# Editing a nanobody against a bacterial OB domain

The target was an OB domain-containing protein from Pseudomonadota, possibly a single domain of the full protein.

Target sequence: MTIRSHAAGLTTTEQIGQEISIAGWVNRRRDHGGVIFIDLRDKHGFVQVVCDPDRKDVFSLAESVRNEFCIQVKGLVRARPTGTENLDLITGKIEILCKELVI

Starting nanobody (VHH): QVQLVESGGGLVQAGGSLRLSCAASGFTLSRYTTYWYRQAPGKEREWVAAISARLGLTRYADSVKGRFTISRDNAKNTVYLQMNSLKPEDTAVYYCNVYTLRETPIAESYWGQGTQVTVSA

Predicted complex (target, then binder):
Amino acid sequence: MTIRSHAAGLTTTEQIGQEISIAGWVNRRRDHGGVIFIDLRDKHGFVQVVCDPDRKDVFSLAESVRNEFCIQVKGLVRARPTGTENLDLITGKIEILCKELVI
Amino acid sequence: QVQLVESGGGLVQAGGSLRLSCAASGFTLSRYTTYWYRQAPGKEREWVAAISARLGLTRYADSVKGRFTISRDNAKNTVYLQMNSLKPEDTAVYYCNVYTLRETPIAESYWGQGTQVTVSA
Repeated sequence: MTIRSHAAGLTTTEQIGQEISIAGWVNRRRDHGGVIFIDLRDKHGFVQVVCDPDRKDVFSLAESVRNEFCIQVKGLVRARPTGTENLDLITGKIEILCKELVI
Repeated sequence: QVQLVESGGGLVQAGGSLRLSCAASGFTLSRYTTYWYRQAPGKEREWVAAISARLGLTRYADSVKGRFTISRDNAKNTVYLQMNSLKPEDTAVYYCNVYTLRETPIAESYWGQGTQVTVSA
């Protein structure tokens, strides 16, 4: 299977179920202690990346990320939980479940 | 019907202990990362503790580390927060929240209604 490069800010529900590769700058990192959320920005917008503490190597890298870092993420596109959609964003109905993170 | 119900809150003197429970119905807690949050009046909700879905890894906010312990009983489909050495600054409404991190095409997250903890000097 080939993982295709994709623009972070242009990811939509059309990619749900696909593994994609995206790159950009960290706009914001939120650490909820057991899950890290990263807003990954490119010239088109941003997409929410979710990092699972049970993926220890990925999570450890996510803990080290700071705003403005340039990173690459490979992950699964999935729908956001009901009621958490942001309809003002192209990416607002989806998120990326992070499987690989490179700084 | 999916539901999270917190219980075990109450009034306790400083130095005391409480055990909070978060019971789930309509879904299996071990498929989700579970969090405790708290919110004091006039303040933003803050994360307190977490237990991961698959590996059961625990993490704590610095303000509660060493005093609070999160645990999960899969047979009872319940997560606990054991709170020891309570301080007045621990006074808040405590909420549990779950978030699925399994490789599924749809993410799920649920919140409970909260339970009040009041710690008197």

Structures and binding effects here are model predictions, and experiments might tell a different story. Residues are numbered sequentially along each chain, without an antibody numbering scheme.

The starting nanobody lay across several target loops and the strands beside them. Its Tyr35 and framework Trp47 met the target loop from His32 to Val35, CDR2 gathered around target Asp54, and CDR3 ran along target Arg78 to Pro81. Each mutant was made from the baseline, the best design at that point, and compared with it.

## CDR3 along the Arg78 strand

The first mutant combined Leu101 to Val with Ile106 to Phe. Leu101 had rested against target Val35 and Asp52, and Ile106 against target Ala79. Computed binding went up, and both edits entered the baseline. Val101 touched only Asp52, while Phe106 stayed on Ala79. Binder Thr33 and Ala50 gained contacts with the target's Gly33–Gly34 loop, and binder Tyr35 exchanged packing on target Val35 for a hydrogen bond to its backbone. The shorter valine may have let that loop settle closer, though this pair could not separate the two edits.

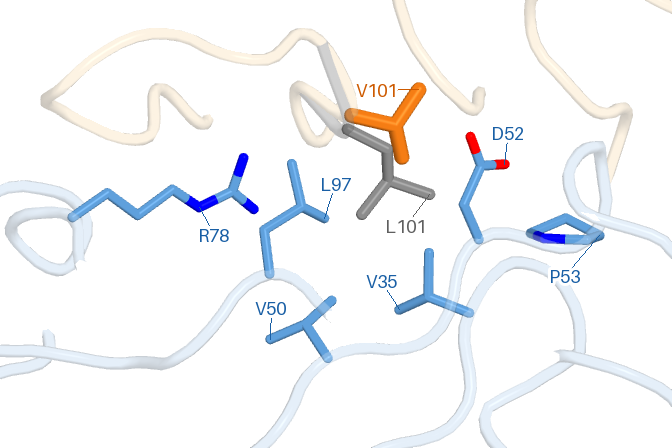
Leu101 to Val near target Val35, Asp52 and Arg78, with the old side chain gray, the new one orange and target residues blue. These views use one predicted model apiece and draw its polar contacts as dashes; only those that persist from model to model count as bonds in the text.

Next came Arg102 to Glu, at a residue whose backbone hydrogen-bonded to target Arg78. The mutant was superior by the score and became the baseline. That bond remained, and binder Ala107 lost its touch on target Arg80. The contacts did not explain the gain, but a negative charge may suit a target stretch carrying two arginines.

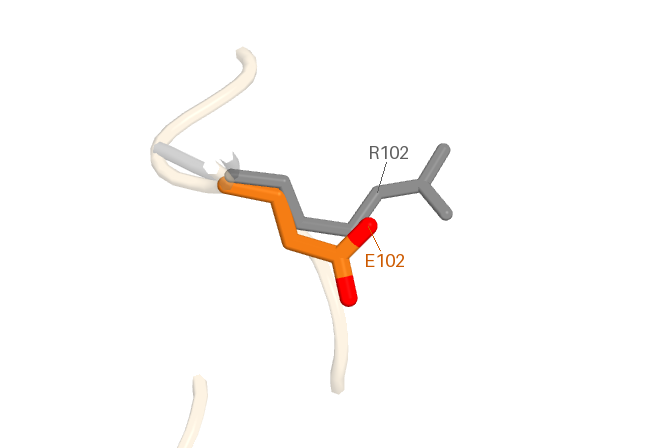
Arg102 to Glu, with no target residue close enough to be drawn.

## Charged contacts and the glycine loop

Arg59 to His altered a CDR2 residue that formed salt bridges with target Asp31 and Glu63, bonded to the backbone of target Gly33 and lay against target Phe59. Computed binding went down. Histidine retained the Gly33 and Phe59 contacts and added Gly34, but both salt bridges vanished, as did the hydrogen bond from binder Tyr35. Shorter and mostly neutral, it probably could not serve the two carboxylates.

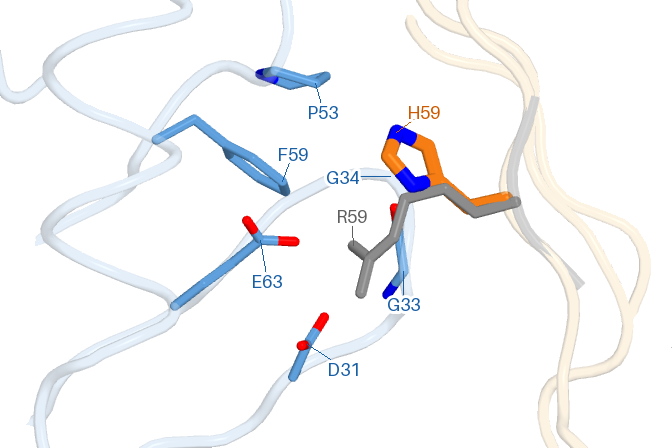
Arg59 to His among target Asp31, Gly33, Phe59 and Glu63.

Ala50 to Thr was paired with Glu103 to Trp. Ala50 had touched target Gly33, while Glu103 formed salt bridges with target Arg55 and Lys99 despite the like charge of target Glu19 nearby. This mutant was far inferior by the score. Thr50 added a hydrogen bond to the Gly33 backbone, and Trp103 spread over target Glu19, Gly75, Leu76, Leu97 and Lys99. However, the salt bridges were gone and binder Tyr35 lost its hold on the glycine loop. Either loss could have outweighed the new packing.

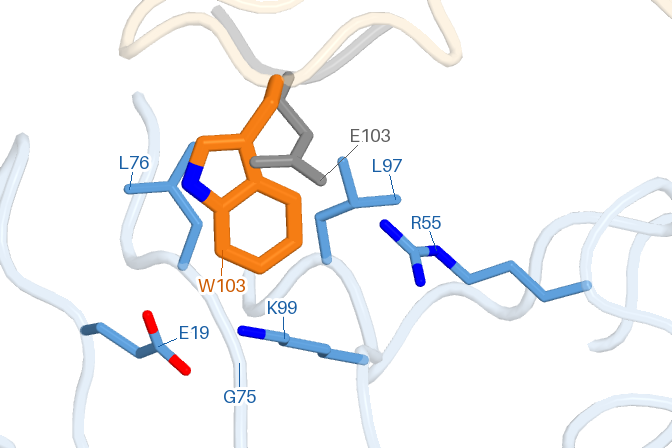
Glu103 to Trp beside target Glu19, Arg55, Leu76, Leu97 and Lys99.

Leu55 to Phe changed a residue that leaned on target Asp54 and Lys56 and bonded to Asp54 through its backbone. Computed binding held about level, so leucine stayed. Phenylalanine kept both Asp54 interactions and lost Lys56, suggesting that the lysine contact was dispensable.

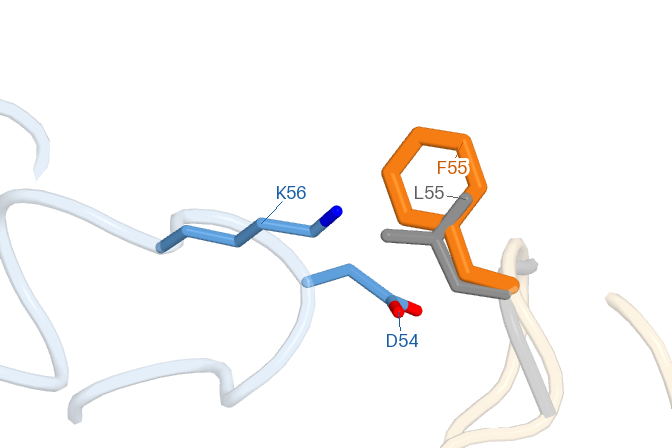
Leu55 to Phe next to target Asp54 and Lys56.

## The Pro81 contact and the Asp54 loop

In CDR3, Ser109 to Gly removed a small side chain that rested on target Pro81. Computed binding fell sharply. The model could not place the mutant reliably, leaving no contacts to read. Loss of the proline contact or added loop flexibility might have been responsible.

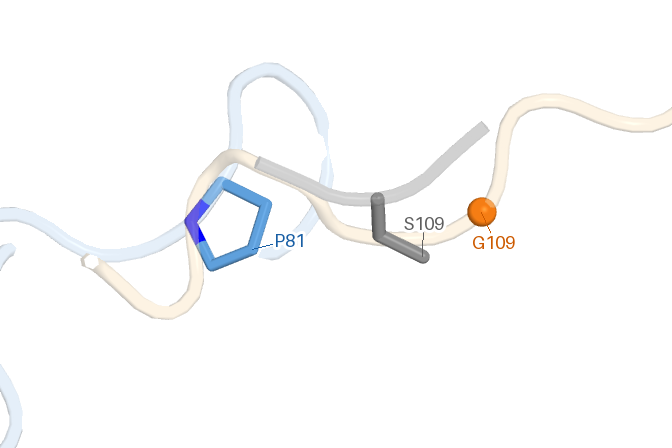
Ser109 to Gly near target Pro81, with the mutant laid onto the baseline pose.

Another mutant carried Thr33 to Trp and Ser52 to Asn. Thr33 had touched target Gly34, and Ser52 had sat against target Pro53 while hydrogen-bonding to Asp54. The pair proved far inferior by the score, with no dependable binding pose. Both edits added bulk close to target loops, so crowding was plausible at either site.

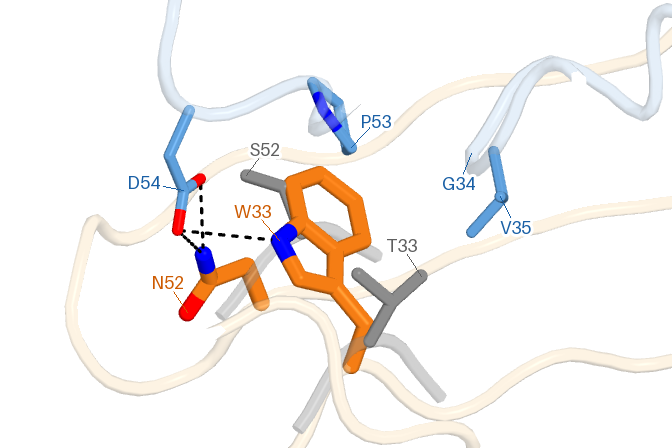
Thr33 to Trp and Ser52 to Asn beside target Gly34, Val35, Pro53 and Asp54.

Arg54 to Ser involved a binder residue that held target Asp54 through a backbone hydrogen bond. Computed binding was essentially unchanged, and the edit was not kept. Serine preserved the bond and also touched Asp54, implying that the main chain mattered more here than the positive charge.

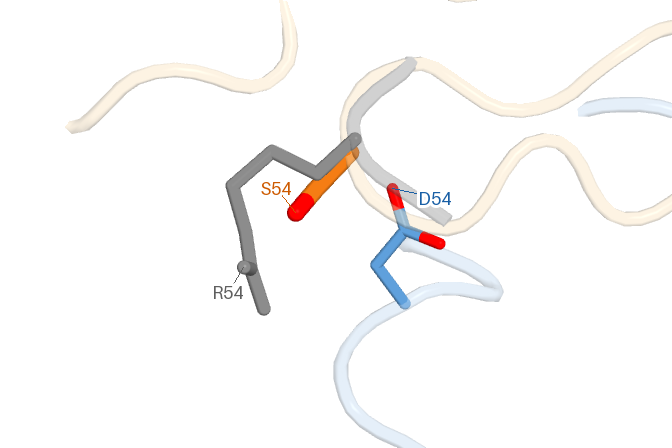
Binder Arg54 to Ser beside target Asp54.

Ala53 to Val was then tested with Phe106 to Glu. The Ala53 backbone had bonded to target Asp54, and Phe106 had lain on target Ala79. Together they sent computed binding down. Both contacts survived and binder Ala107 regained target Arg80, so the contacts offered no explanation and neither edit could be singled out.

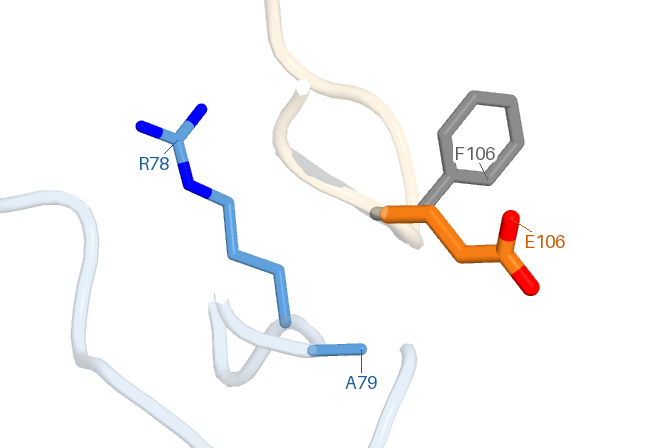
Phe106 to Glu near target Arg78 and Ala79.

## Side chains within CDR3

Ala107 to Ile enlarged a residue that nestled against target Arg78 and Pro81 and shared a main-chain hydrogen bond with target Ala79. Computed binding dropped steeply, and the pose became uncertain. With the two backbones so close, there was probably little room for a branched side chain.

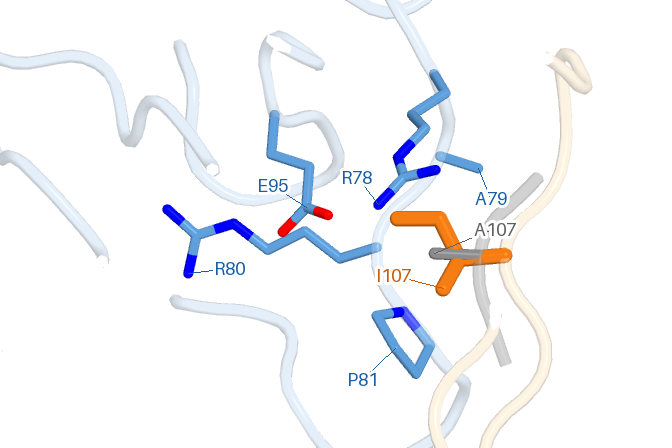
Ala107 to Ile against target Arg78, Ala79, Arg80 and Pro81.

Val101 to Pro replaced the side chain touching target Asp52. By the score the mutant was greatly inferior, and no trustworthy complex emerged. Proline restricts the backbone and may have distorted the segment where binder Thr100 and Glu102 both bonded to target Arg78.

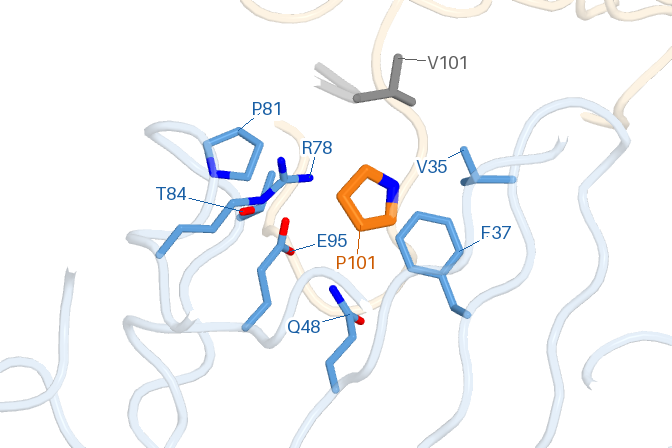
Val101 to Pro laid onto the baseline pose, near target Val35, Phe37 and Arg78.

Tyr99 to Met exchanged a ring that contacted target Phe37, Pro81 and Glu95 and hydrogen-bonded to the glutamate. The result was a large fall in computed binding, without a reliable pose. Methionine offers neither a flat aromatic face nor a hydroxyl, and this site likely needed one or both.

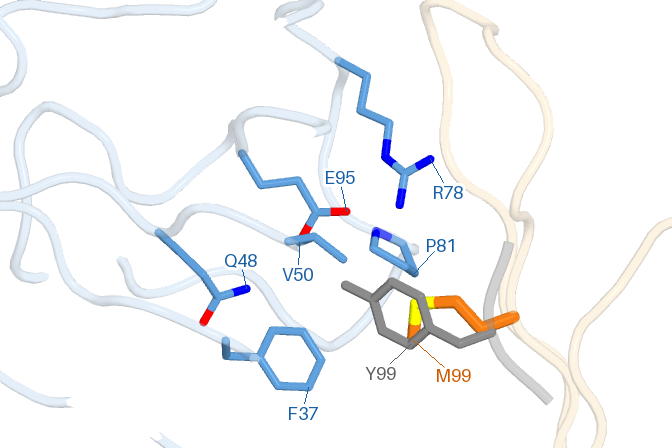
Tyr99 to Met among target Phe37, Pro81 and Glu95.

## The CDR2 turn and the CDR3 edge

Leu55 to Val revisited the residue lying on target Asp54 and Lys56. This mutant was inferior by the score. Valine kept the Asp54 interactions and lost Lys56, just as phenylalanine had without penalty, so the contacts did not account for the difference. Branching next to the backbone may have suited the turn poorly.

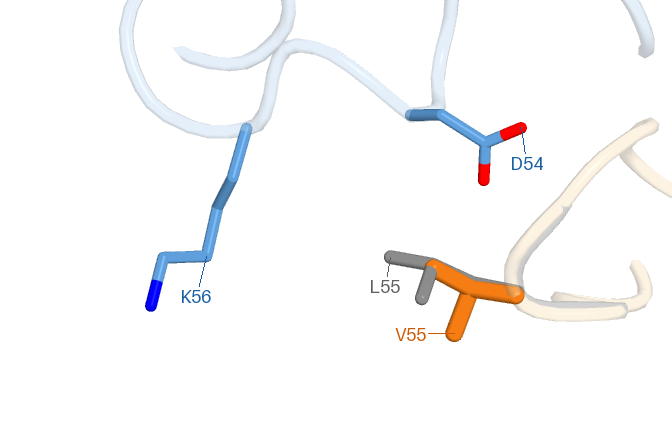
Leu55 to Val next to target Asp54 and Lys56.

Phe106 to Gln put a polar side chain where the ring had rested on target Ala79. Computed binding rose, and this mutant became the baseline. Gln106 gave up the Ala79 contact and hydrogen-bonded to the backbone of target Arg80. An exposed stretch of main chain probably offered more to an amide than to a hydrophobic ring.

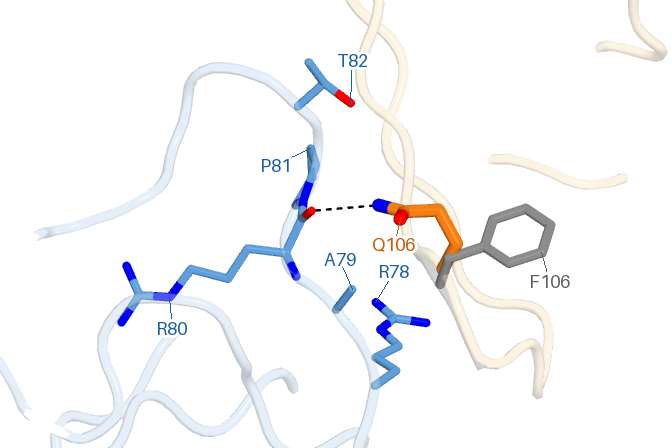
Phe106 to Gln alongside target Arg78 to Thr82.

Ser52 to Asn returned, now with Ala107 to Pro. Ser52 had engaged target Pro53 and Asp54, while Ala107 touched target Arg78 and Pro81 and paired with the Ala79 backbone. Computed binding went far down, and the model found no convincing placement. Proline lacks a backbone NH and could have broken that pairing, but Asn52 was also suspect.

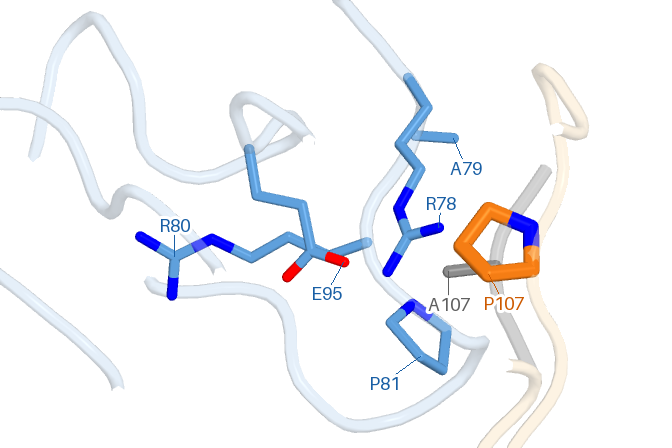
Ala107 to Pro against target Arg78 to Pro81.

Val101 to Leu restored the starting residue at the contact with target Asp52. It was inferior by the score. Leucine and binder Tyr35 again packed against target Val35, and binder Ala107 against target Arg80. Meanwhile, binder Trp47 lost its bond to the target His32 backbone, and binder Tyr99 its packing on target Glu95. This isolated a benefit of valine, whose smaller size seemingly let the other contacts seat better.

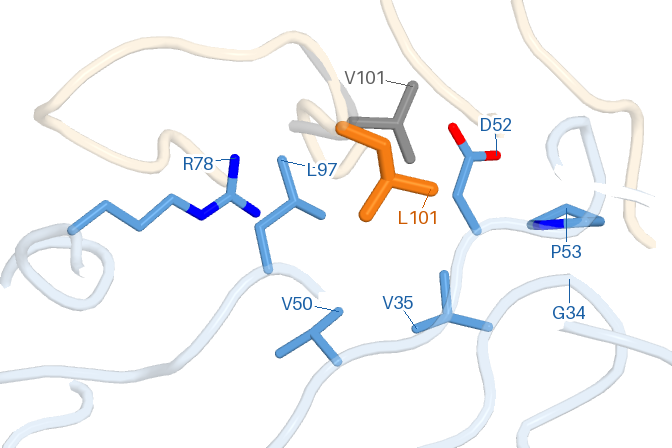
Val101 to Leu near target Val35, Val50 and Asp52.

## CDR2 between the target loops

Ala50 to Leu accompanied Ser52 to Tyr. The original residues had touched target Gly33 and target Pro53 and Asp54, respectively. Computed binding declined heavily, with no credible pose. Either larger side chain might have held CDR2 away from the target.

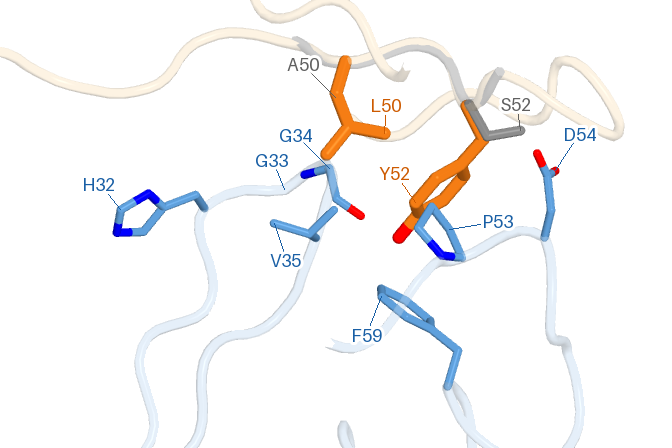
Ser52 to Tyr and Ala50 to Leu laid onto the baseline pose, near target Gly33, Pro53 and Asp54.

Ser52 to His changed only the serine that lay on target Pro53 and bonded to Asp54. The mutant was far inferior by the score. Histidine bonded to target Asp52 and packed against Pro53 and Asp54, but binder Ala53, Arg54 and Leu55 all lost their backbone bonds to Asp54. The ring apparently displaced the aspartate from its cradle, consistent with the poor showing of every mutant that enlarged this position.

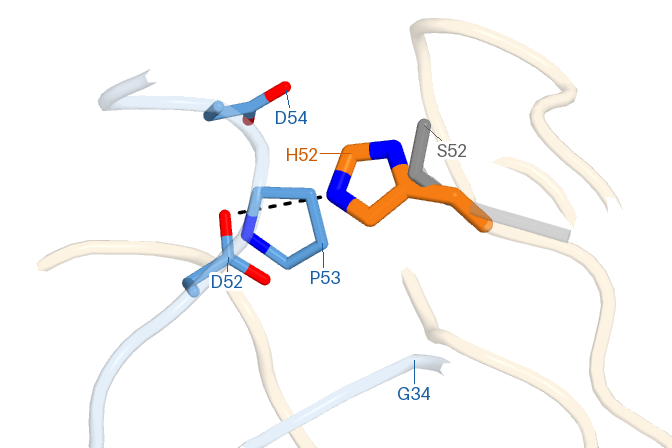
Ser52 to His beside target Gly34, Asp52, Pro53 and Asp54.

## What the target favors

The best design carried Leu101 to Val, Arg102 to Glu and Ile106 to Gln. It was far superior to the start by the score, and its interface was predicted with confidence.

Final nanobody: QVQLVESGGGLVQAGGSLRLSCAASGFTLSRYTTYWYRQAPGKEREWVAAISARLGLTRYADSVKGRFTISRDNAKNTVYLQMNSLKPEDTAVYYCNVYTVEETPQAESYWGQGTQVTVSA

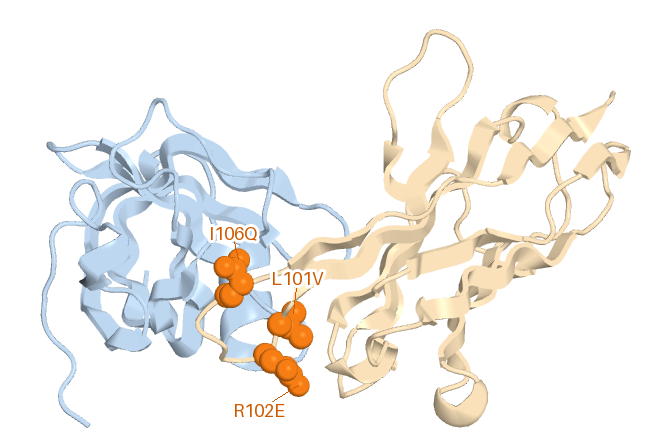
The final complex, with the target pale blue, the binder pale orange and side chains that differ from the start as orange spheres.

The predictions favor a binder that cradles target Asp54 with a small Ser52 and the CDR2 backbone, and pairs CDR3 closely with target Arg78 to Pro81. In CDR3 they favor compact Val101, acidic Glu102, an amide at 106, and small Ala107 and Ser109. Tyr99 supplies a ring and hydroxyl for target Phe37, Pro81 and Glu95. Arg59 suits the target's acidic Asp31 and Glu63, and Glu103 plausibly suits its basic Arg55 and Lys99, although that position was never edited alone.

Binder position 54 tolerated serine, and 55 tolerated phenylalanine but fared worse with valine. The predictions argue against added bulk at 52 or 107, proline at 101, glycine at 109, and trading salt bridges or backbone hydrogen bonds for extra packing.